# Fitting a helical minibinder to a TfoX/Sxy family protein

An arginine on a surface loop, met by both acidic and aromatic side chains of the binder, was the most distinctive residue of this site. It belonged to a TfoX/Sxy family protein from Micrococcales, the target of a 94-residue minibinder. All structures and outcomes here came from computed predictions of the interface, and no affinity was measured.

Target sequence: MELVDRVRAALPRAQERRMFGGTGFLVDGALACSVSPRGLLVRTGRELFAGLVRRPGVAPMVMGGRTSRGWVHVAPDALGDDASLREWVEVAVSAARAAG

Starting binder sequence: MKEYVKFFYEFVLSFAKKLLSEKEYEEVKRYRERLEKGEDELSLKKLGRIVLKNKKRFEKVLSKKEIKKFEKLIENINEENFDELVDLLIIIMI

Folding the sequences together gives this model.
Amino acid sequence: MELVDRVRAALPRAQERRMFGGTGFLVDGALACSVSPRGLLVRTGRELFAGLVRRPGVAPMVMGGRTSRGWVHVAPDALGDDASLREWVEVAVSAARAAG
Amino acid sequence: MKEYVKFFYEFVLSFAKKLLSEKEYEEVKRYRERLEKGEDELSLKKLGRIVLKNKKRFEKVLSKKEIKKFEKLIENINEENFDELVDLLIIIMI
């Protein structure tokens, strides 16, 4: 099962948007996460970022040489089981609701 | 050129190339010289207004609260609040 299908199953009420690099999942109008070939881009919010970015298989989102302190990329290898995926999706949902 | 100024210019250049007309893209390209001469404050305001004028291109990936926040930040781009602006710029371009 493709990662996007697994995320969709975990977020059945999220609105989906086609984005430049993948498929975005919005909660309460705010982007929670996005699926691409690189894995899962997850909104963490600034409070949780420092702890989450240190986990294996996790890298900060970087754009134009700047590191986001609110978003991480989670590699597909770190999303192999459904429990891991659910934990990341819950992080994303919580952060999106705080942003919305 | 200060780093955050260069970052924002490159963002607007990419935004215009992907989403705006050739005429608008050429307009953005002309700001490079003004920024290299140190005309940061006026140039950043003009570049920010180009992005805001075209918010229909990205408003569906931001919440209403995030749109209002973006509008406030884009009107006064400075080094102190630039990391906060970057978090929204990332959403617009992914």

In the starting model, that arginine, target Arg66, formed salt bridges with binder Glu3 and Asp83 and lay against binder Phe7 and Phe82. Binder Glu66 and Asp87 paired with target Arg43 and Arg46, while binder Ile90, Ile91 and Ile94 covered a methionine-rich hydrophobic patch. Each mutant carried one script-chosen substitution in the best design so far, called the parent.

## 1. L19I

Binder Leu19, in helix 1, rested against target Phe20. For the L19I mutant, predicted affinity stayed about level with that of the parent, which was retained. Ile19 made no persistent target contact, and binder Ser63 lost its packing against target Gly29. Neither contact appeared essential in this setting.

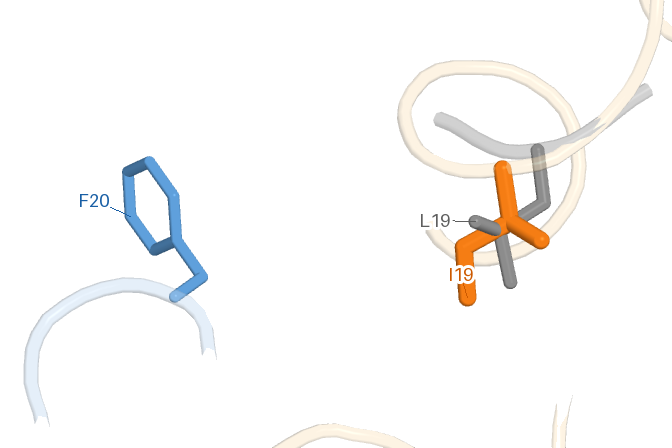
L19I beside target Phe20, with the old side chain in gray, the new one in orange and the target in blue. Each close-up shows one of several predicted models, with close polar atoms joined by dashes; only those that persist from model to model count as bonds in the text.

## 2. K60W

Binder Lys60, in helix 4, lay against target Arg17. Compared with the parent, K60W was predicted to reduce affinity, and it was discarded. Trp60 reached target Leu26 as well as Arg17, and new contacts formed elsewhere, but binder Val61 left target Met19 and binder Ser63 lost its backbone hydrogen bond with target Gly29. Accommodating the bulky indole may have disturbed the neighboring stretch of the binder.

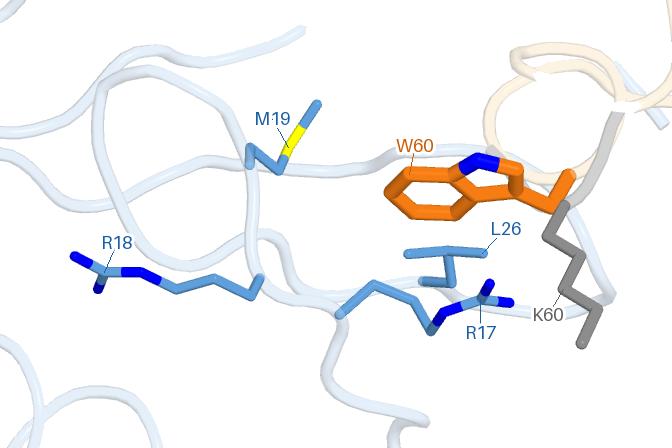
K60W with target Arg17, Arg18, Met19 and Leu26.

## 3. E66M

Binder Glu66, in helix 5, formed a salt bridge with target Arg43. The computed change in binding for E66M was a large decrease, so the parent stood. The methionine only grazed target Leu26 and Gly29, and the links from binder Glu3 to target Arg66 and from binder Ser63 to target Gly29 also disappeared. Methionine approximates the length of glutamate without its charge, which suggested that the ion pair helped position the binder.

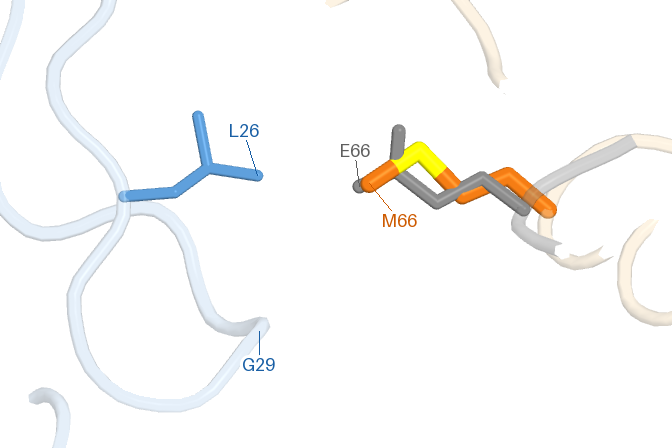
E66M near target Leu26 and Gly29, with the old binder superimposed on the new pose.

## 4. K60R

K60R exchanged the binder lysine lying against target Arg17 for another basic residue. The prediction judged this mutant better, and it became the parent. Arg60 still lay against Arg17, although this brought like charges together. Flat guanidinium groups can stack despite their repulsion, but the contacts alone did not explain the gain.

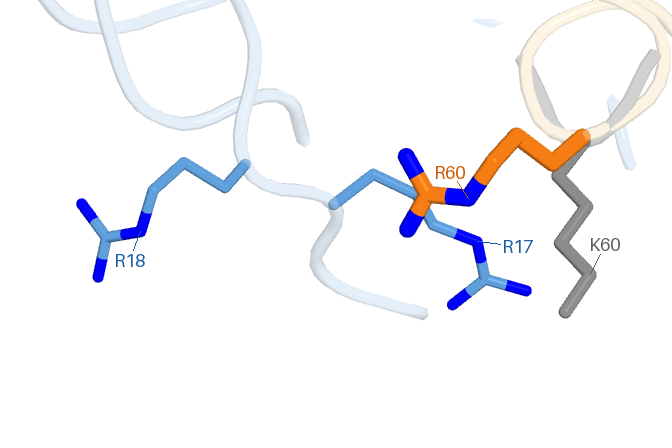
K60R beside target Arg17 and Arg18.

## 5. D83E

In the parent, binder Asp83 of helix 6 formed salt bridges with target Arg66 and Arg69. The modelled affinity of D83E sank below the parent's, and aspartate was kept. Glu83 merely brushed target Arg46, Arg66 and Arg69. The charge was unchanged, so the extra methylene probably carried the carboxylate out of pairing position.

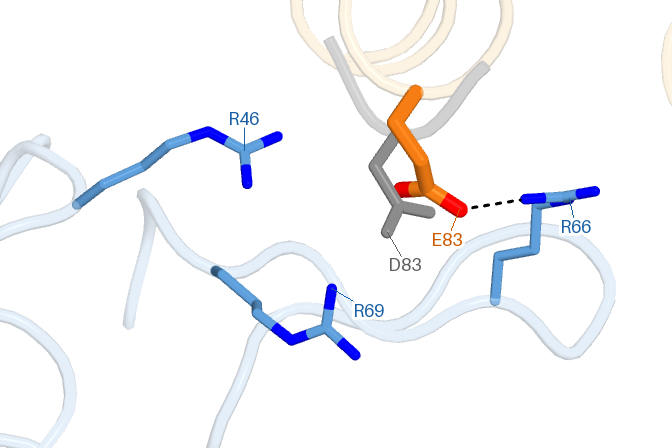
D83E among target Arg46, Arg66 and Arg69.

## 6. F82E

Binder Phe82, in helix 6, pressed against target Arg66. F82E was predicted to bind more loosely than the parent and was set aside. Glu82 formed a salt bridge with that arginine, but binder Asp83 lost its own, and binder Phe7 and Lys18 lost contact with target Gly64 and Phe20, respectively. The substitution apparently traded one ion pair for another while giving up aromatic packing.

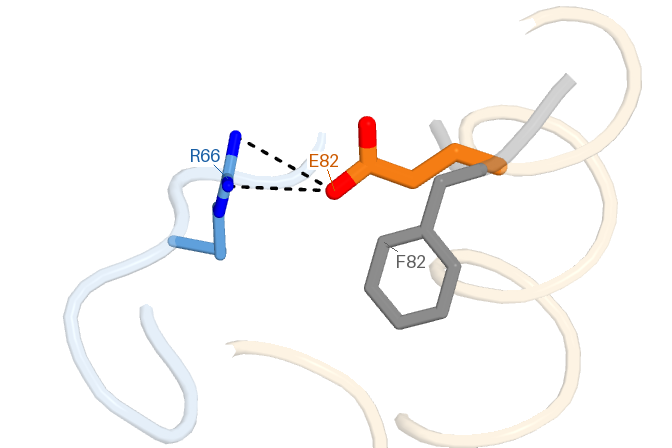
F82E beside target Arg66.

## 7. M93W

Binder Met93, in helix 6, touched target Phe20. For the M93W mutant, predicted affinity fell steeply, and the parent remained. Trp93 lay against target Met63 instead, and the binder shifted. Its first helix gained contacts around target Arg66, but its Lys18 and Leu19 both left target Phe20. The rigid ring probably could not reproduce the fit of the long, flexible methionine.

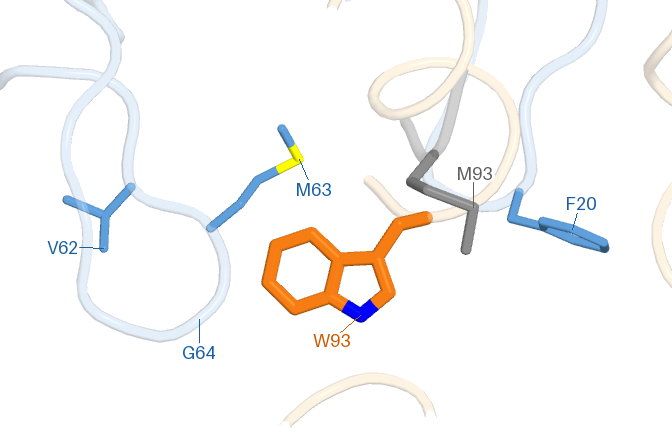
M93W with target Phe20, Val62, Met63 and Gly64.

## 8. E3W

Binder Glu3, in helix 1, met target Arg66 through both packing and a salt bridge. Relative to the parent, E3W was expected to reduce affinity, and it was not kept. Trp3 preserved the packing alone, while binder Phe82 separated from the same arginine and binder Met93 from target Phe20. An aromatic face seemed a poor replacement for a negative charge here.

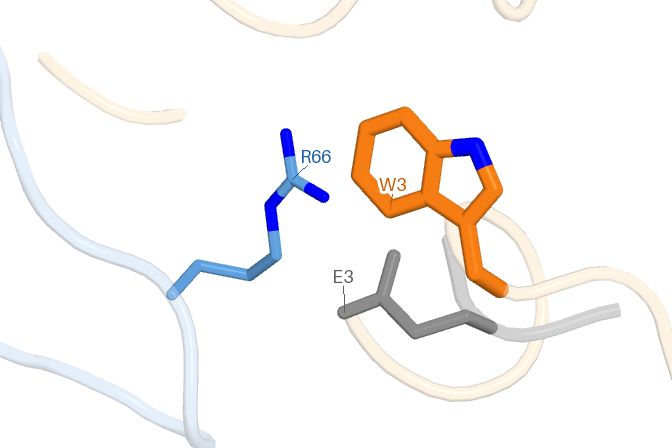
E3W beside target Arg66.

## 9. F82W

F82W enlarged the binder ring that rested on target Arg66. Computed binding showed a large decrease, and phenylalanine stayed. Trp82 found no lasting target contact, and binder Lys18 left target Phe20, although binder Met93 reached target Met63. Together with F82E, this suggested that the position depended on the particular size and shape of a phenyl ring.

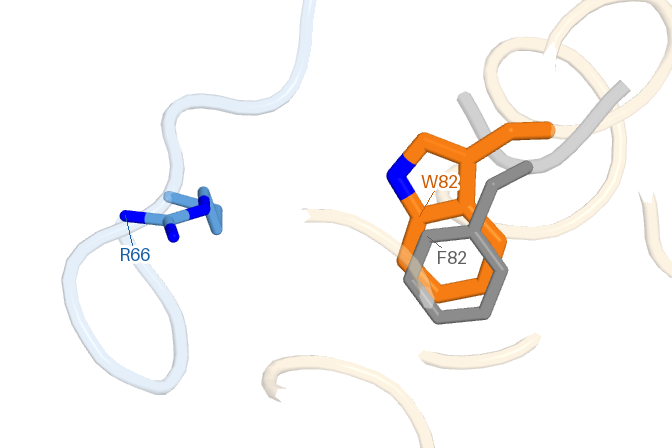
F82W with target Arg66.

## 10. F7Y

Binder Phe7, in helix 1, lay across target Met63, Gly64 and Arg66. For F7Y the predicted verdict was no real difference, leaving the parent in place. Tyr7 kept those contacts and added a hydrogen bond to the backbone of target Met63. Polar groups must shed water to pair, and that cost may have cancelled the benefit.

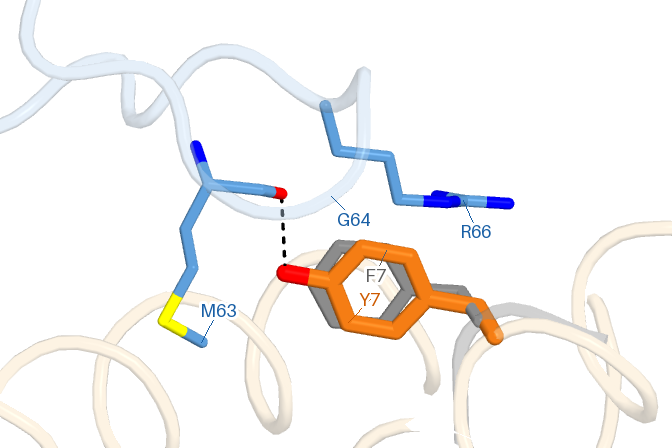
F7Y with target Met63, Gly64 and Arg66.

## 11. R60E

Binder Arg60 lay against target Arg17, their positive charges close together. The modelled affinity of R60E rose above the parent's, and the substitution was carried forward. Glu60 made a hydrogen bond to Arg17 through its backbone, with no salt bridge, and binder Arg57 gained contact with target Phe20. Relief of repulsion may have helped, but charge alone could not explain why arginine had outperformed lysine, so local geometry probably mattered too.

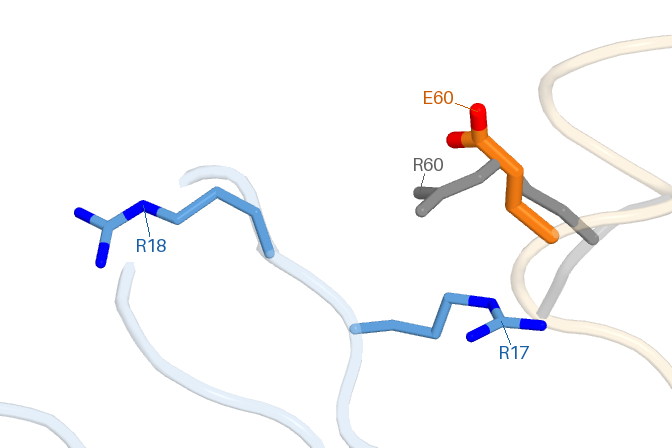
R60E beside target Arg17 and Arg18.

## 12. E60Q

E60Q neutralized the binder glutamate whose backbone was hydrogen-bonded to target Arg17. In predicted binding the mutant was practically indistinguishable from the parent, and glutamate was retained. Gln60 kept the same bond, supporting the inference that a negative charge was not required here.

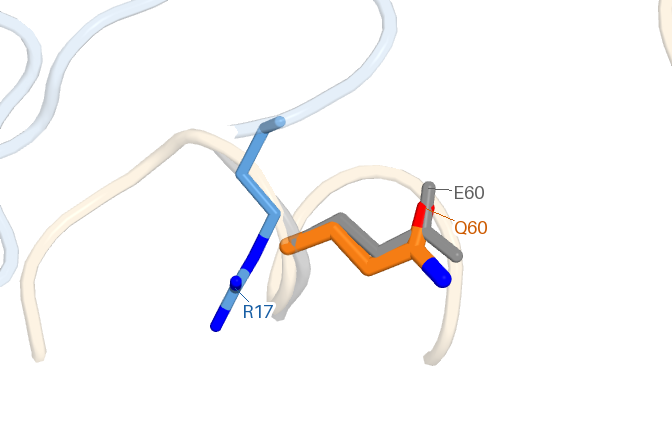
E60Q beside target Arg17.

## 13. I92V

Binder Ile92, in helix 6, made only glancing contact with target Phe20. For the I92V mutant, expected affinity stayed roughly level, and the parent was unchanged. Val92 was similarly peripheral, so the missing carbon had probably contributed little to the interface.

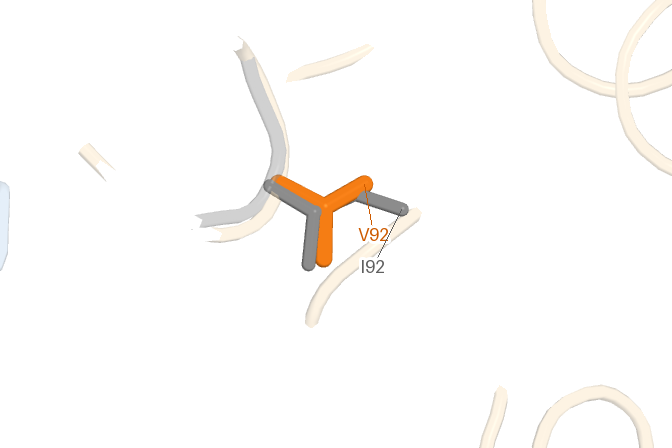
I92V, with no target residue near enough to be drawn.

## 14. M93V

M93V placed a short, branched side chain where binder Met93 met target Phe20. It was predicted to weaken affinity compared with the parent and was dropped. Like tryptophan, valine contacted target Met63 in place of Phe20. Since both a larger and a smaller residue lost that contact, methionine's flexible reach was the likely advantage.

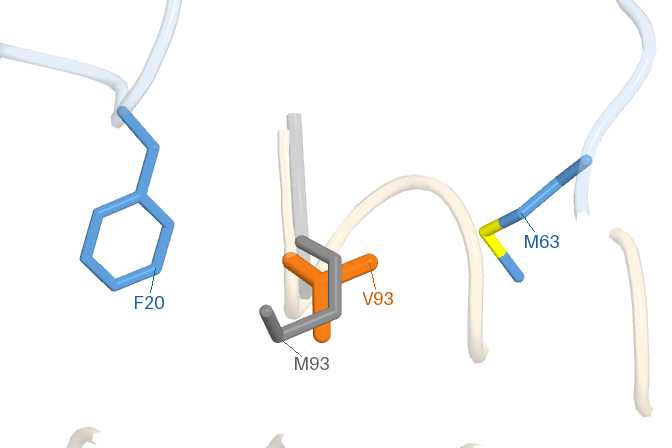
M93V with target Phe20 and Met63.

## 15. Y4F

Binder Tyr4, in helix 1, only skimmed target Arg66. The computed effect of Y4F on binding was a decrease, so tyrosine stayed. Phe4 made the same marginal contact, and the contacts offered no explanation for the cost of removing the hydroxyl.

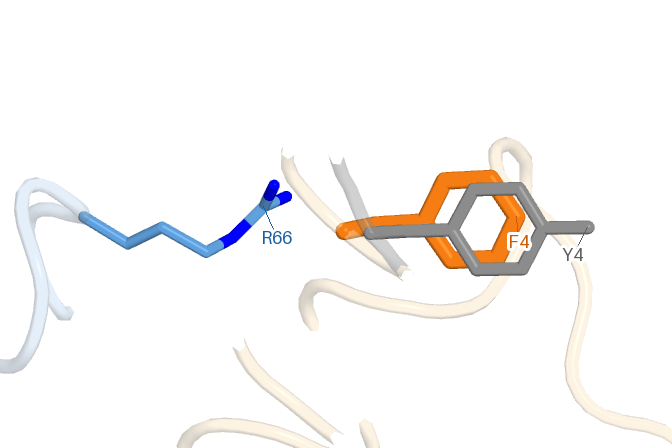
Y4F near target Arg66.

## 16. V86A

Binder Val86, in helix 6, sat against target Arg66. The prediction rated V86A better, making it the new parent. Ala86 still touched the arginine. Binder Ile94 gained contact with target Met61 and Trp71, and binder Ser63 formed a hydrogen bond to the backbone of target Ala99, although binder Phe7 left target Met63. The smaller side chain may have let the helix settle and seat the binder's terminus more fully.

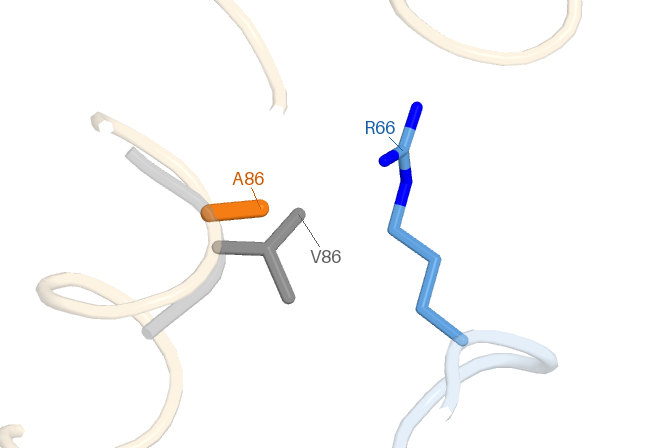
V86A beside target Arg66.

## 17. K18R

Binder Lys18, in helix 1, lay against target Phe20. The modelled affinity of K18R stayed about level with the parent's, and lysine was kept. The new arginine contacted the same ring, suggesting that either long, basic side chain could serve.

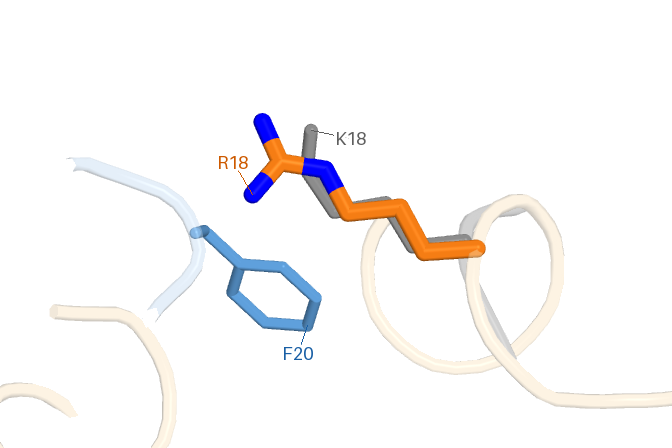
K18R beside target Phe20.

## The final design and the preferences of the site

The best design was mutant 16, which differed from the start by K60E, reached by way of arginine, and V86A. It was predicted to bind far better than the starting design, and its interface was modelled with confidence.

Final binder sequence: MKEYVKFFYEFVLSFAKKLLSEKEYEEVKRYRERLEKGEDELSLKKLGRIVLKNKKRFEEVLSKKEIKKFEKLIENINEENFDELADLLIIIMI

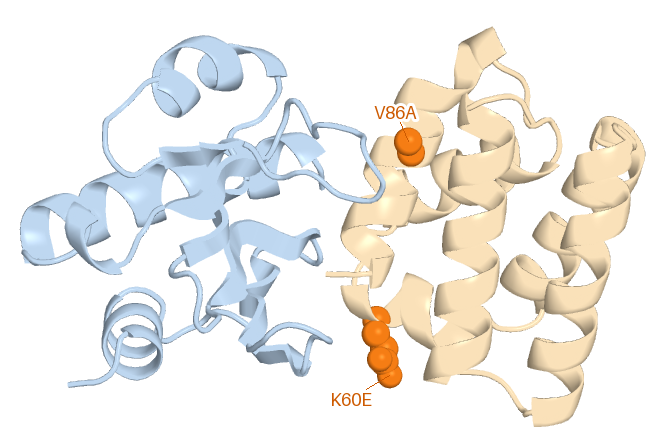
The final complex, with the target in pale blue, the binder in pale orange and the side chains changed by K60E and V86A as orange spheres.

The predictions favored well-placed acids opposite the target's arginines: binder Glu3 and Asp83 against target Arg66, and especially binder Glu66 against target Arg43. Replacing either glutamate with a hydrophobic residue, or lengthening the aspartate, lowered predicted affinity. Around target Arg66, they also favored phenylalanine at binder position 82, the small alanine at 86 and tyrosine at 4, with phenylalanine or tyrosine at 7.

Beside target Phe20, the flexible binder Met93 was preferred, whereas positions 18, 19 and 92 tolerated conservative changes. Binder Ile90, Ile91 and Ile94 carried the modelled hydrophobic contact with target Met19, Leu31, Leu41, Met61, Met63 and Trp71, and binder Asp87 paired with target Arg46, although these positions were never varied.

At binder position 60, the predictions favored glutamate or glutamine, each with a backbone hydrogen bond to target Arg17. They argued against tryptophan wherever it was tried, at positions 3, 60, 82 and 93, and against any new contact gained at the expense of several established ones around it.